Changes to an antibody Fv against a bacterial cation transporter

The target was a bacterial cation transporter, possibly a single domain of it: MNTATFKVEGMHCNGCAQIVRSLLEKKTGVRAAHVSFTDGATRILHDPESITEDQLAEAIEKAGYHVVEKA

The starting Fv, numbered sequentially along each chain, was: VH: EVQLEESGPELVKPGASVKISCKASGYTSPGDIYNWLRQKPGQGLEWIGWVFDELSNYNEKFKDKATLTADTSSSIVYMHLSSLTSDDNAVYFCTRSDKKSALKYWGEGTLLTVSS VL: DILMTQTPLSLPVSLGDQASISCRSSQSLVISSGDNILEWYLQKPGQSPTLLIYKGSNRASGVPDRFSGSGSGTDFTLKISRVEAEDLGVYYCFQSFSEPYTFGAGTKLEVK

Predicted complex (target, then binder):
Amino acid sequence: MNTATFKVEGMHCNGCAQIVRSLLEKKTGVRAAHVSFTDGATRILHDPESITEDQLAEAIEKAGYHVVEKA
Amino acid sequence: EVQLEESGPELVKPGASVKISCKASGYTSPGDIYNWLRQKPGQGLEWIGWVFDELSNYNEKFKDKATLTADTSSSIVYMHLSSLTSDDNAVYFCTRSDKKSALKYWGEGTLLTVSS
Amino acid sequence: DILMTQTPLSLPVSLGDQASISCRSSQSLVISSGDNILEWYLQKPGQSPTLLIYKGSNRASGVPDRFSGSGSGTDFTLKISRVEAEDLGVYYCFQSFSEPYTFGAGTKLEVK
Repeated sequence: MNTATFKVEGMHCNGCAQIVRSLLEKKTGVRAAHVSFTDGATRILHDPESITEDQLAEAIEKAGYHVVEKA
Repeated sequence: EVQLEESGPELVKPGASVKISCKASGYTSPGDIYNWLRQKPGQGLEWIGWVFDELSNYNEKFKDKATLTADTSSSIVYMHLSSLTSDDNAVYFCTRSDKKSALKYWGEGTLLTVSS
Repeated sequence: DILMTQTPLSLPVSLGDQASISCRSSQSLVISSGDNILEWYLQKPGQSPTLLIYKGSNRASGVPDRFSGSGSGTDFTLKISRVEAEDLGVYYCFQSFSEPYTFGAGTKLEVK
């Protein structure tokens, strides 16, 4: 299990953070996600053999949000 | 461009329930959120809640009045209003977000009239 | 709850005038990116509201450049440089920074 850290932008409402968390936690290989609305800090506990950091970032972008940087 | 089609006007008796639908057509994003709002005659706008798949959150004021659900495969969301009284007379709007804004797309509104 | 206070509530104008509408929030609406989670809407008589401004200052697609949004934190302003007949209606500010999401009471822009 690894922790992926992203900064996510494009959240236009408080509920967006809960949506991003839900979309990430539905992915196979994701154990848990924490998403901050106010600063975009996103931490994902994942199995890198099941889902890579690049695939996690792609999932966020496909949902309409923007990954600014990866840790 | 997204278009939202709400179900038509409702005339109901006190104590009844109603289920209002909102169907989206056009390009959509998987992260877009639906909101429901109320506007009483001659008054301003009130937020009822949002829905996204199985998730929803509500304005406390409407928590015992409204239930929001989604059929994501059909691009339809629903609002169920219960125990109707004349205080519920209003136009009810559905909205859908886009990437930048919370209430980008608006339905035409559903007029609800609760007869006394 | 975040209280959104609009002033004035009624704004009579002559066509061609500049109009200015204020919205003040009871709490800051800025997030760490610097974005203000504040939107402006116009509701023309008998119609659904339409988005004018998102994130405090960005015009939505198709909105004429005579509309401008400014301000940050708790104090926001919508300006219309030259009012046209199609601009008449009720203007609302809206915050989705914190639940419950709230609107201002509205400002009715009407001809003198």

All structures, and all effects of changes on binding, were computed rather than measured.

The first step combined VH G31R, VL S32T and VL I37L. VH Gly31 had grazed the target's Ile19, Leu23, Ala63 and Tyr65. VL Ser32 had hydrogen-bonded to the backbone of target Thr38 and rested against Asp39, and VL Ile37 had lain against target Phe37. Predicted affinity fell sharply. The variant could not be placed reliably on the target, and no single change could be blamed.

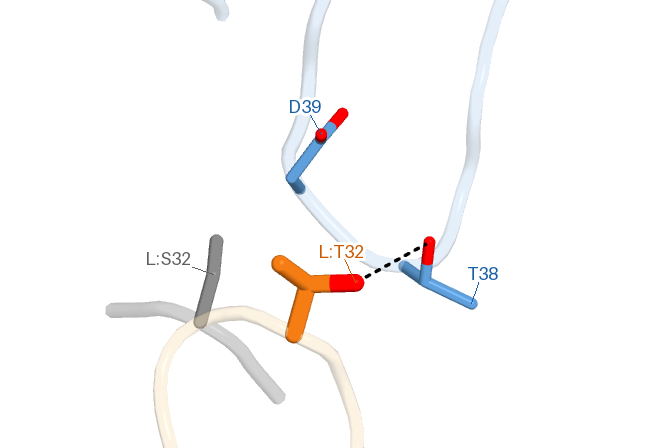
VL S32T beside target Thr38 and Asp39, with the old side chain in gray, the new one in orange and target residues in blue. The close-ups each come from a single predicted structure, whose polar contacts are dashed; the discussion ignores those that don't recur across predictions.

Step 2 made VH L55P, at a CDR-H2 leucine that lightly touched the target's helical Gln18, Ile19 and Ser22. Modelled binding moved far below that of the parent sequence, and no dependable complex emerged. Proline restricts the backbone and lacks an amide hydrogen, so it may have distorted the loop.

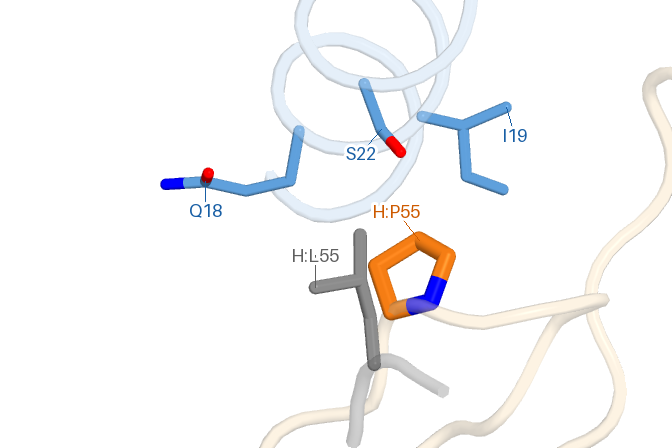
VH L55P with target Gln18, Ile19 and Ser22.

Step 3 combined VH S29L, VL I37L and VL E99G. VH Ser29 had brushed target Lys62 and Ala63, VL Ile37 had met target Phe37, and VL Glu99 had just reached target Asn14 and Gly15. The variant was predicted to bind much worse than the parent sequence, and its position on the target was uncertain. I37L was shared with step 1, which made it a suspect, but it was never tested alone.

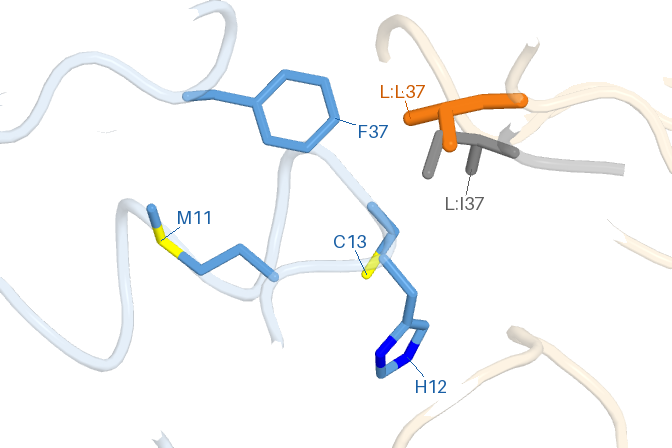
VL I37L with target Met11, His12, Cys13 and Phe37.

Step 4 made only VL I37R, replacing the CDR-L1 isoleucine against the ring of target Phe37. The change greatly weakened predicted affinity and left no trustworthy binding geometry. A long, charged arginine was probably a poor fit for a site that had held a compact hydrophobic side chain.

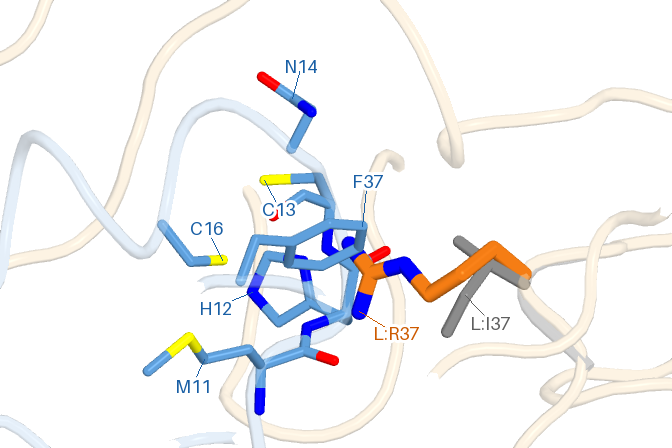
VL I37R laid onto the parent sequence's pose, with target Met11, His12, Cys13, Asn14, Cys16 and Phe37.

Step 5 brought together VH P30E, VH W50Y and VL S96H. VH Pro30 had skimmed target Lys62 and Ala63, and VH Trp50 had covered target Gly15, Gln18 and Ile19. VL Ser96 had sat against target Cys13, hydrogen-bonding to the backbone of His12 and Asn14. Modelled binding appeared greatly diminished, and the complex could not be predicted with confidence. A smaller ring on the helix or a bulkier residue against the target's loop could have been responsible, as could the new charge.

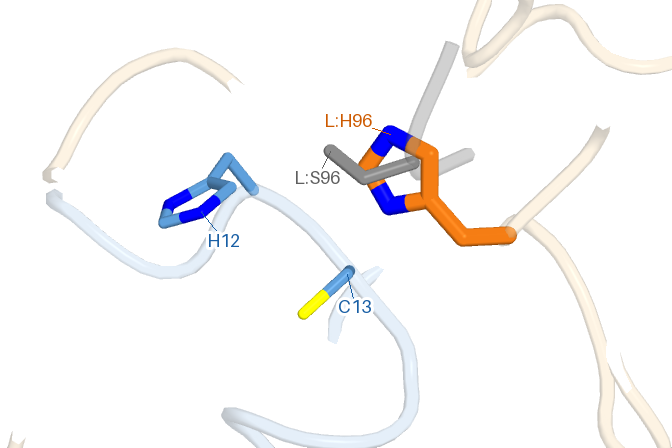
VL S96H with target His12 and Cys13.

Step 6 made VH F52Y, at a CDR-H2 phenylalanine that contacted target Ile19 and Leu23. Predicted binding improved, and the variant became the parent sequence. The tyrosine kept Ile19 but no longer engaged Leu23. VH Leu55 settled against target Ile19 and Ser22, and VH Pro30 against target Ala63. Meanwhile VH Asp53 lost its salt bridge to target Lys26, VL Phe97 drew away from target Phe37, and VL Tyr101 from target Cys13. The added hydroxyl may have shifted the ring so that the heavy-chain loops seated more closely.

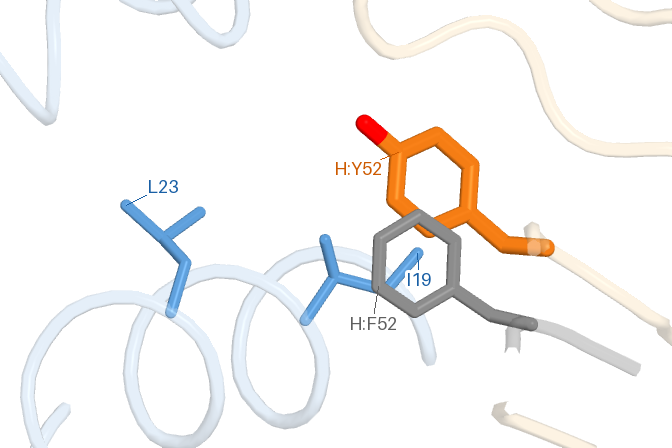
VH F52Y with target Ile19 and Leu23.

Step 7 combined VH E54Y, VH D98T and VL I37R. VH Glu54 had formed a salt bridge with target Lys26, the backbone of VH Asp98 had hydrogen-bonded to target His12, and VL Ile37 still met target Phe37. The result was a large loss of predicted affinity, with no reliable placement. I37R had done the same alone in step 4, so little could be learned about the VH changes.

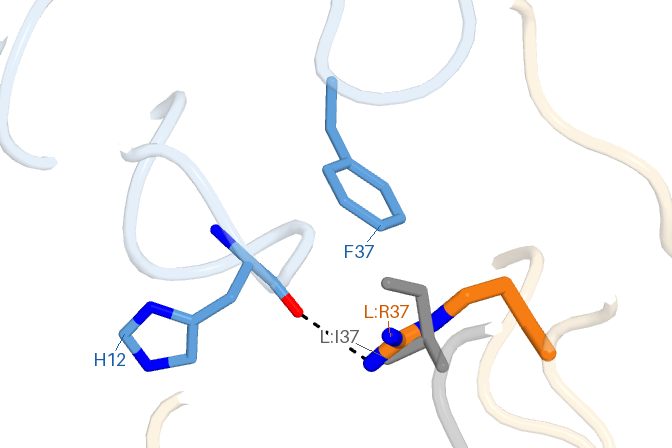
VL I37R with target His12 and Phe37.

Step 8 made VH E54D, shortening the acidic side chain paired with target Lys26. Per the model, binding moved neither clearly up nor down, and the parent sequence was kept. Aspartate retained the salt bridge, suggesting that the flexible lysine could reach a carboxylate at either length.

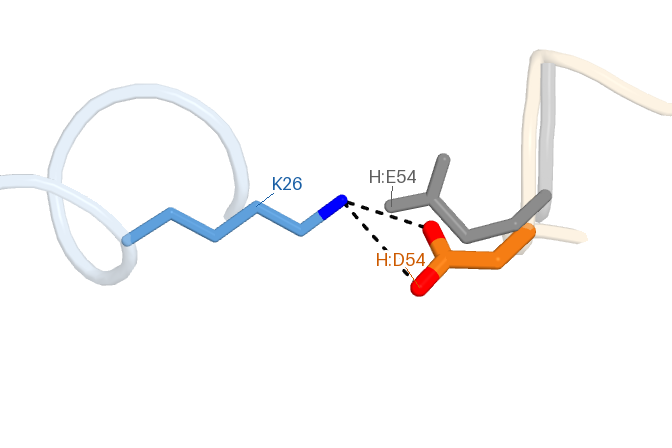
VH E54D with target Lys26.

Step 9 made VL F97H in CDR-L3, where the phenylalanine leaned on target Thr38 and its backbone hydrogen-bonded to target Asn14. According to the prediction, the variant bound worse than the parent sequence. Histidine kept both interactions. In addition, VH Ser97 met target His12, VL Ser32 bonded to the backbone of target Asp39, and VL Tyr101 returned to target Cys13. These contacts did not explain the loss, though a smaller, more polar ring may have been less favorable to bury.

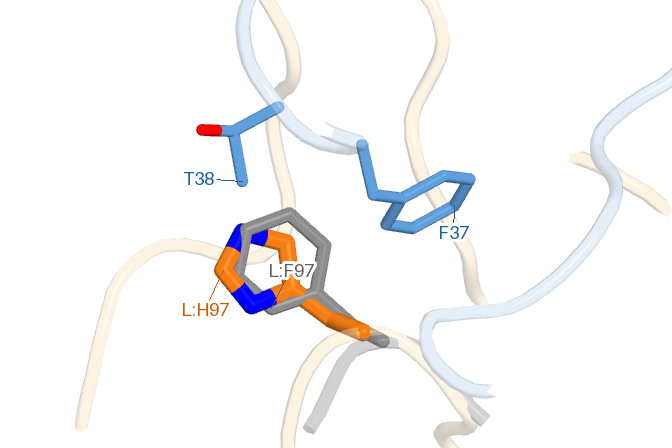
VL F97H with target Phe37 and Thr38.

Step 10 made VH S101G, at a CDR-H3 serine in glancing contact with target His12. The change weakened predicted affinity. Glycine stayed just within reach of His12, but CDR-H1 loosened: VH Pro30 left target Ala63, VH Gly31 lost a backbone hydrogen bond it had been making to that residue, and VH Ile33 left target Cys16. A more flexible CDR-H3 may have given the neighboring loop less support.

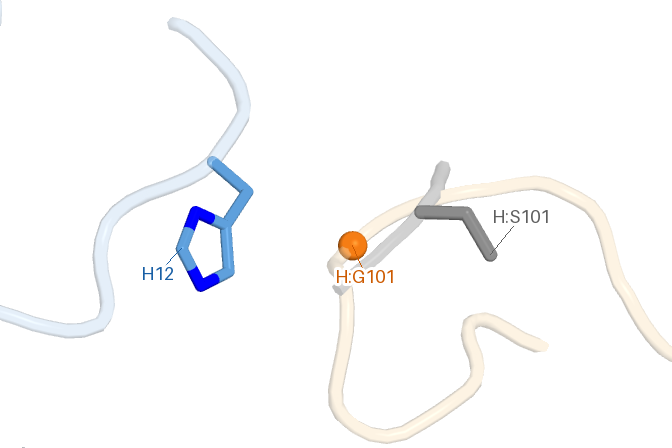
VH S101G with target His12.

Step 11 combined VH I33M, VH K99H and VL F97H. VH Ile33 had nestled against target Cys16 and Ile19, VH Lys99 had lain along target Gly64, and VL Phe97 had engaged target Asn14 and Thr38. Computed binding appeared diminished. The methionine kept Ile19 and traded Cys16 for His12, Cys13 and Gly15, while VH His99 only brushed target Gly10 and His12. VL His97 behaved as in step 9, and the same contacts appeared elsewhere. Since F97H had been unfavorable alone, the effects of the VH changes remained unresolved.

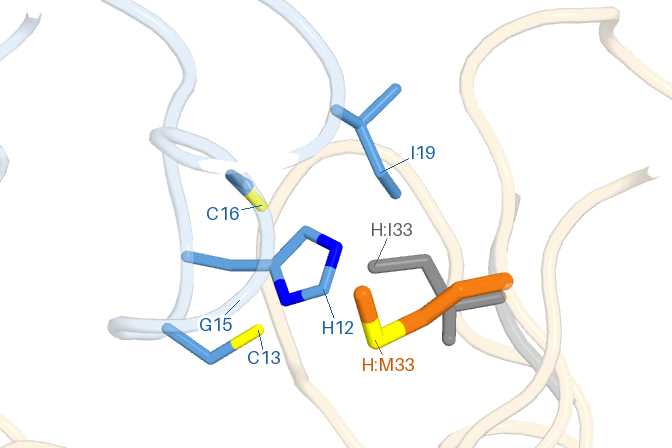
VH I33M with target His12, Cys13, Gly15, Cys16 and Ile19.

Step 12 made VH L55N, at the leucine now resting on target Ile19 and Ser22. Predicted binding suffered. Asparagine hydrogen-bonded to Ser22 but gave up Ile19, and VH Gly31 lost its bond to target Ala63. VH Asp53 regained target Lys26, VH Ile33 reached target Gly15, and VL Ser32 bonded to the backbone of target Asp39. Hydrophobic cover over Ile19 was probably worth more than these additions.

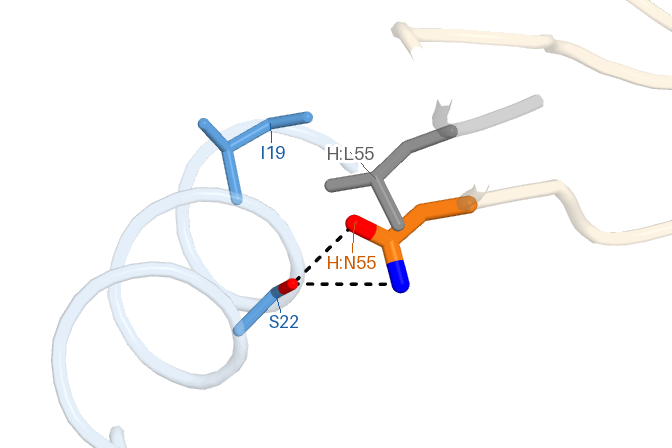
VH L55N with target Ile19 and Ser22.

Step 13 combined VH G31T, VH E54D and VH K99G. Gly31 had been bonded, backbone to backbone, to target Ala63, Glu54 had paired with target Lys26, and Lys99 had contacted target Gly64. Predicted affinity rose, and all three changes passed into the parent sequence. VH Thr31 lay against target Gly64 and Tyr65, VH Asp54 kept the salt bridge, and VH Gly99 only grazed target Gly10 and His12. VH Ser97 closed on His12, whose hydrogen bonds to VH Asp98 and VL Ser96 were lost. E54D had been roughly neutral alone, which pointed to the other two changes without separating them. Removing the lysine may have made room for threonine beside Gly64.

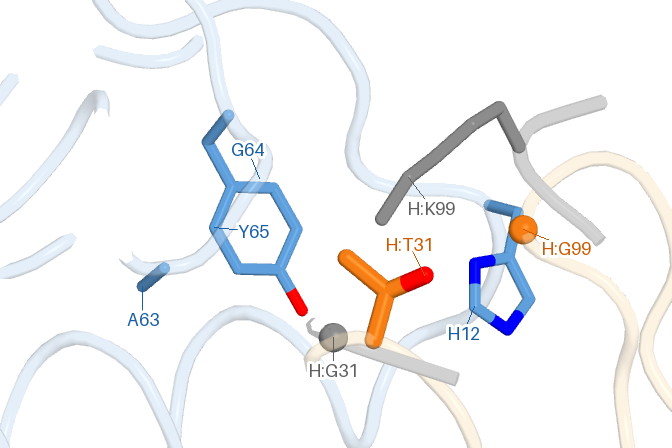
VH G31T and VH K99G with target His12, Ala63, Gly64 and Tyr65.

Step 14 combined VH K100P, VH S101V and VL V30L. Both VH residues had only marginal contact with target His12, and VL Val30 had no lasting contact with the target. Modelled binding dropped far below that of the parent sequence. The new residues touched the target just as little, so the contacts offered no explanation. Proline next to a branched valine might have strained CDR-H3.

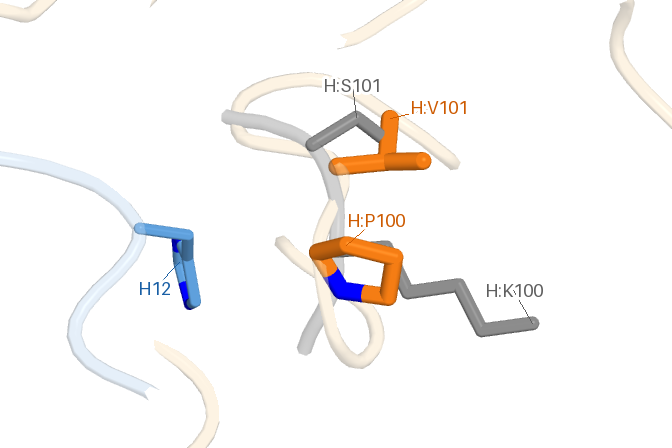
VH K100P and VH S101V with target His12.

Step 15 made VH I33G, removing the CDR-H1 side chain set against target Cys16 and Ile19. The variant was predicted to bind worse than the parent sequence. Glycine kept only a faint contact with Ile19, and VH Leu55 slipped off that residue. VH Thr31 moved from target Gly64 to Ala63, bonding to its backbone, while VH Pro30 left Ala63 and VH Asp53 regained target Lys26. The missing side chain probably left a gap that this rearrangement could not make up for.

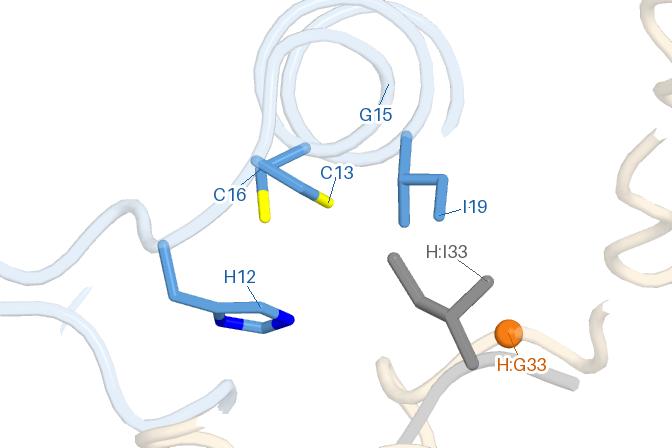
VH I33G with target His12, Cys13, Gly15, Cys16 and Ile19.

Step 16 made VL P100T, at a CDR-L3 proline with no steady contact with the target. The change improved predicted affinity and was kept. Threonine made no steady contact either, but the adjacent VL Tyr101 returned to target Cys13, while VH Asn57 and VL Glu99 lost hydrogen bonds to target Gln18. The benefit was probably indirect, perhaps through a backbone freed from proline's constraint.

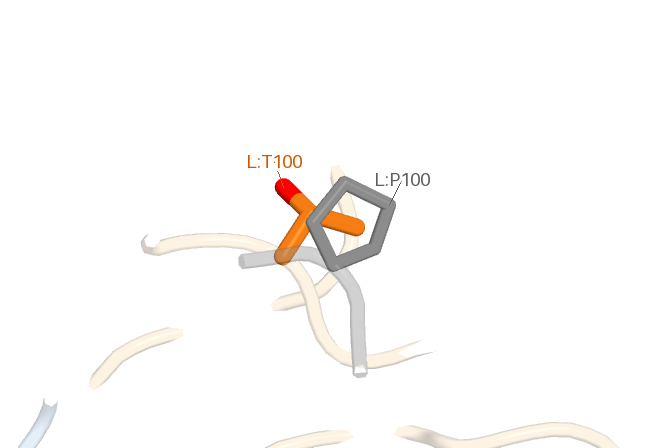
VL P100T, with no target residue close enough to be drawn.

The best design overall carried VH G31T, F52Y, E54D and K99G together with VL P100T. It had a confidently modelled interface and was predicted to bind far better than the starting Fv: VH: EVQLEESGPELVKPGASVKISCKASGYTSPTDIYNWLRQKPGQGLEWIGWVYDDLSNYNEKFKDKATLTADTSSSIVYMHLSSLTSDDNAVYFCTRSDGKSALKYWGEGTLLTVSS VL: DILMTQTPLSLPVSLGDQASISCRSSQSLVISSGDNILEWYLQKPGQSPTLLIYKGSNRASGVPDRFSGSGSGTDFTLKISRVEAEDLGVYYCFQSFSETYTFGAGTKLEVK

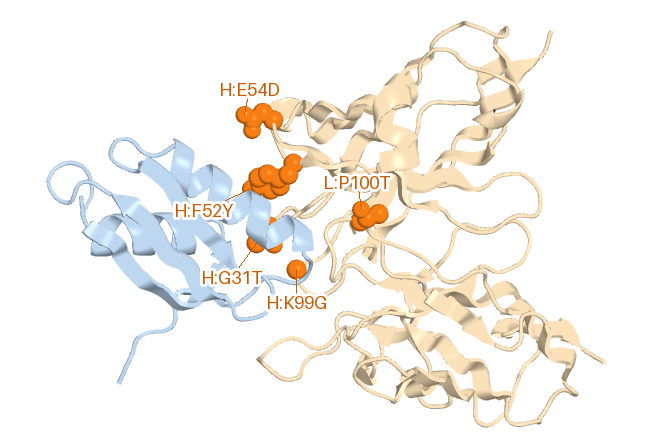
The whole final complex, with the target in pale blue, the Fv in pale orange and the side chains that differ from the start as orange spheres.

The predictions favored hydrophobic cover over the target helix around Ile19, supplied by VH Ile33, Trp50, Tyr52 and Leu55. Tyrosine was preferred to phenylalanine at VH 52, and either acidic residue at VH 54 served target Lys26. Threonine at VH 31, beside target Gly64 and Tyr65, was favored in combination with glycine at VH 99.

At the target's loops, the best model placed VL Ile31 and Ile37 against Phe37, and the hydrophobic ring of VL Phe97 against Thr38. Small polar residues supplied hydrogen bonds: VL Ser32 to target Thr38, VL Ser96 through its backbone to target Asn14, and VH Ser97 to target His12. VL Tyr101 met target Cys13 and bonded to the backbone of Gly15, with threonine preferred to proline just before it.

The predictions disfavored arginine at VL 37, histidine at VL 97, proline or asparagine at VH 55, and glycine at VH 33 or VH 101. They also argued against trading hydrophobic fit for polar contacts, since extra hydrogen bonds and the restored VH Asp53 salt bridge repeatedly appeared in variants expected to bind less well.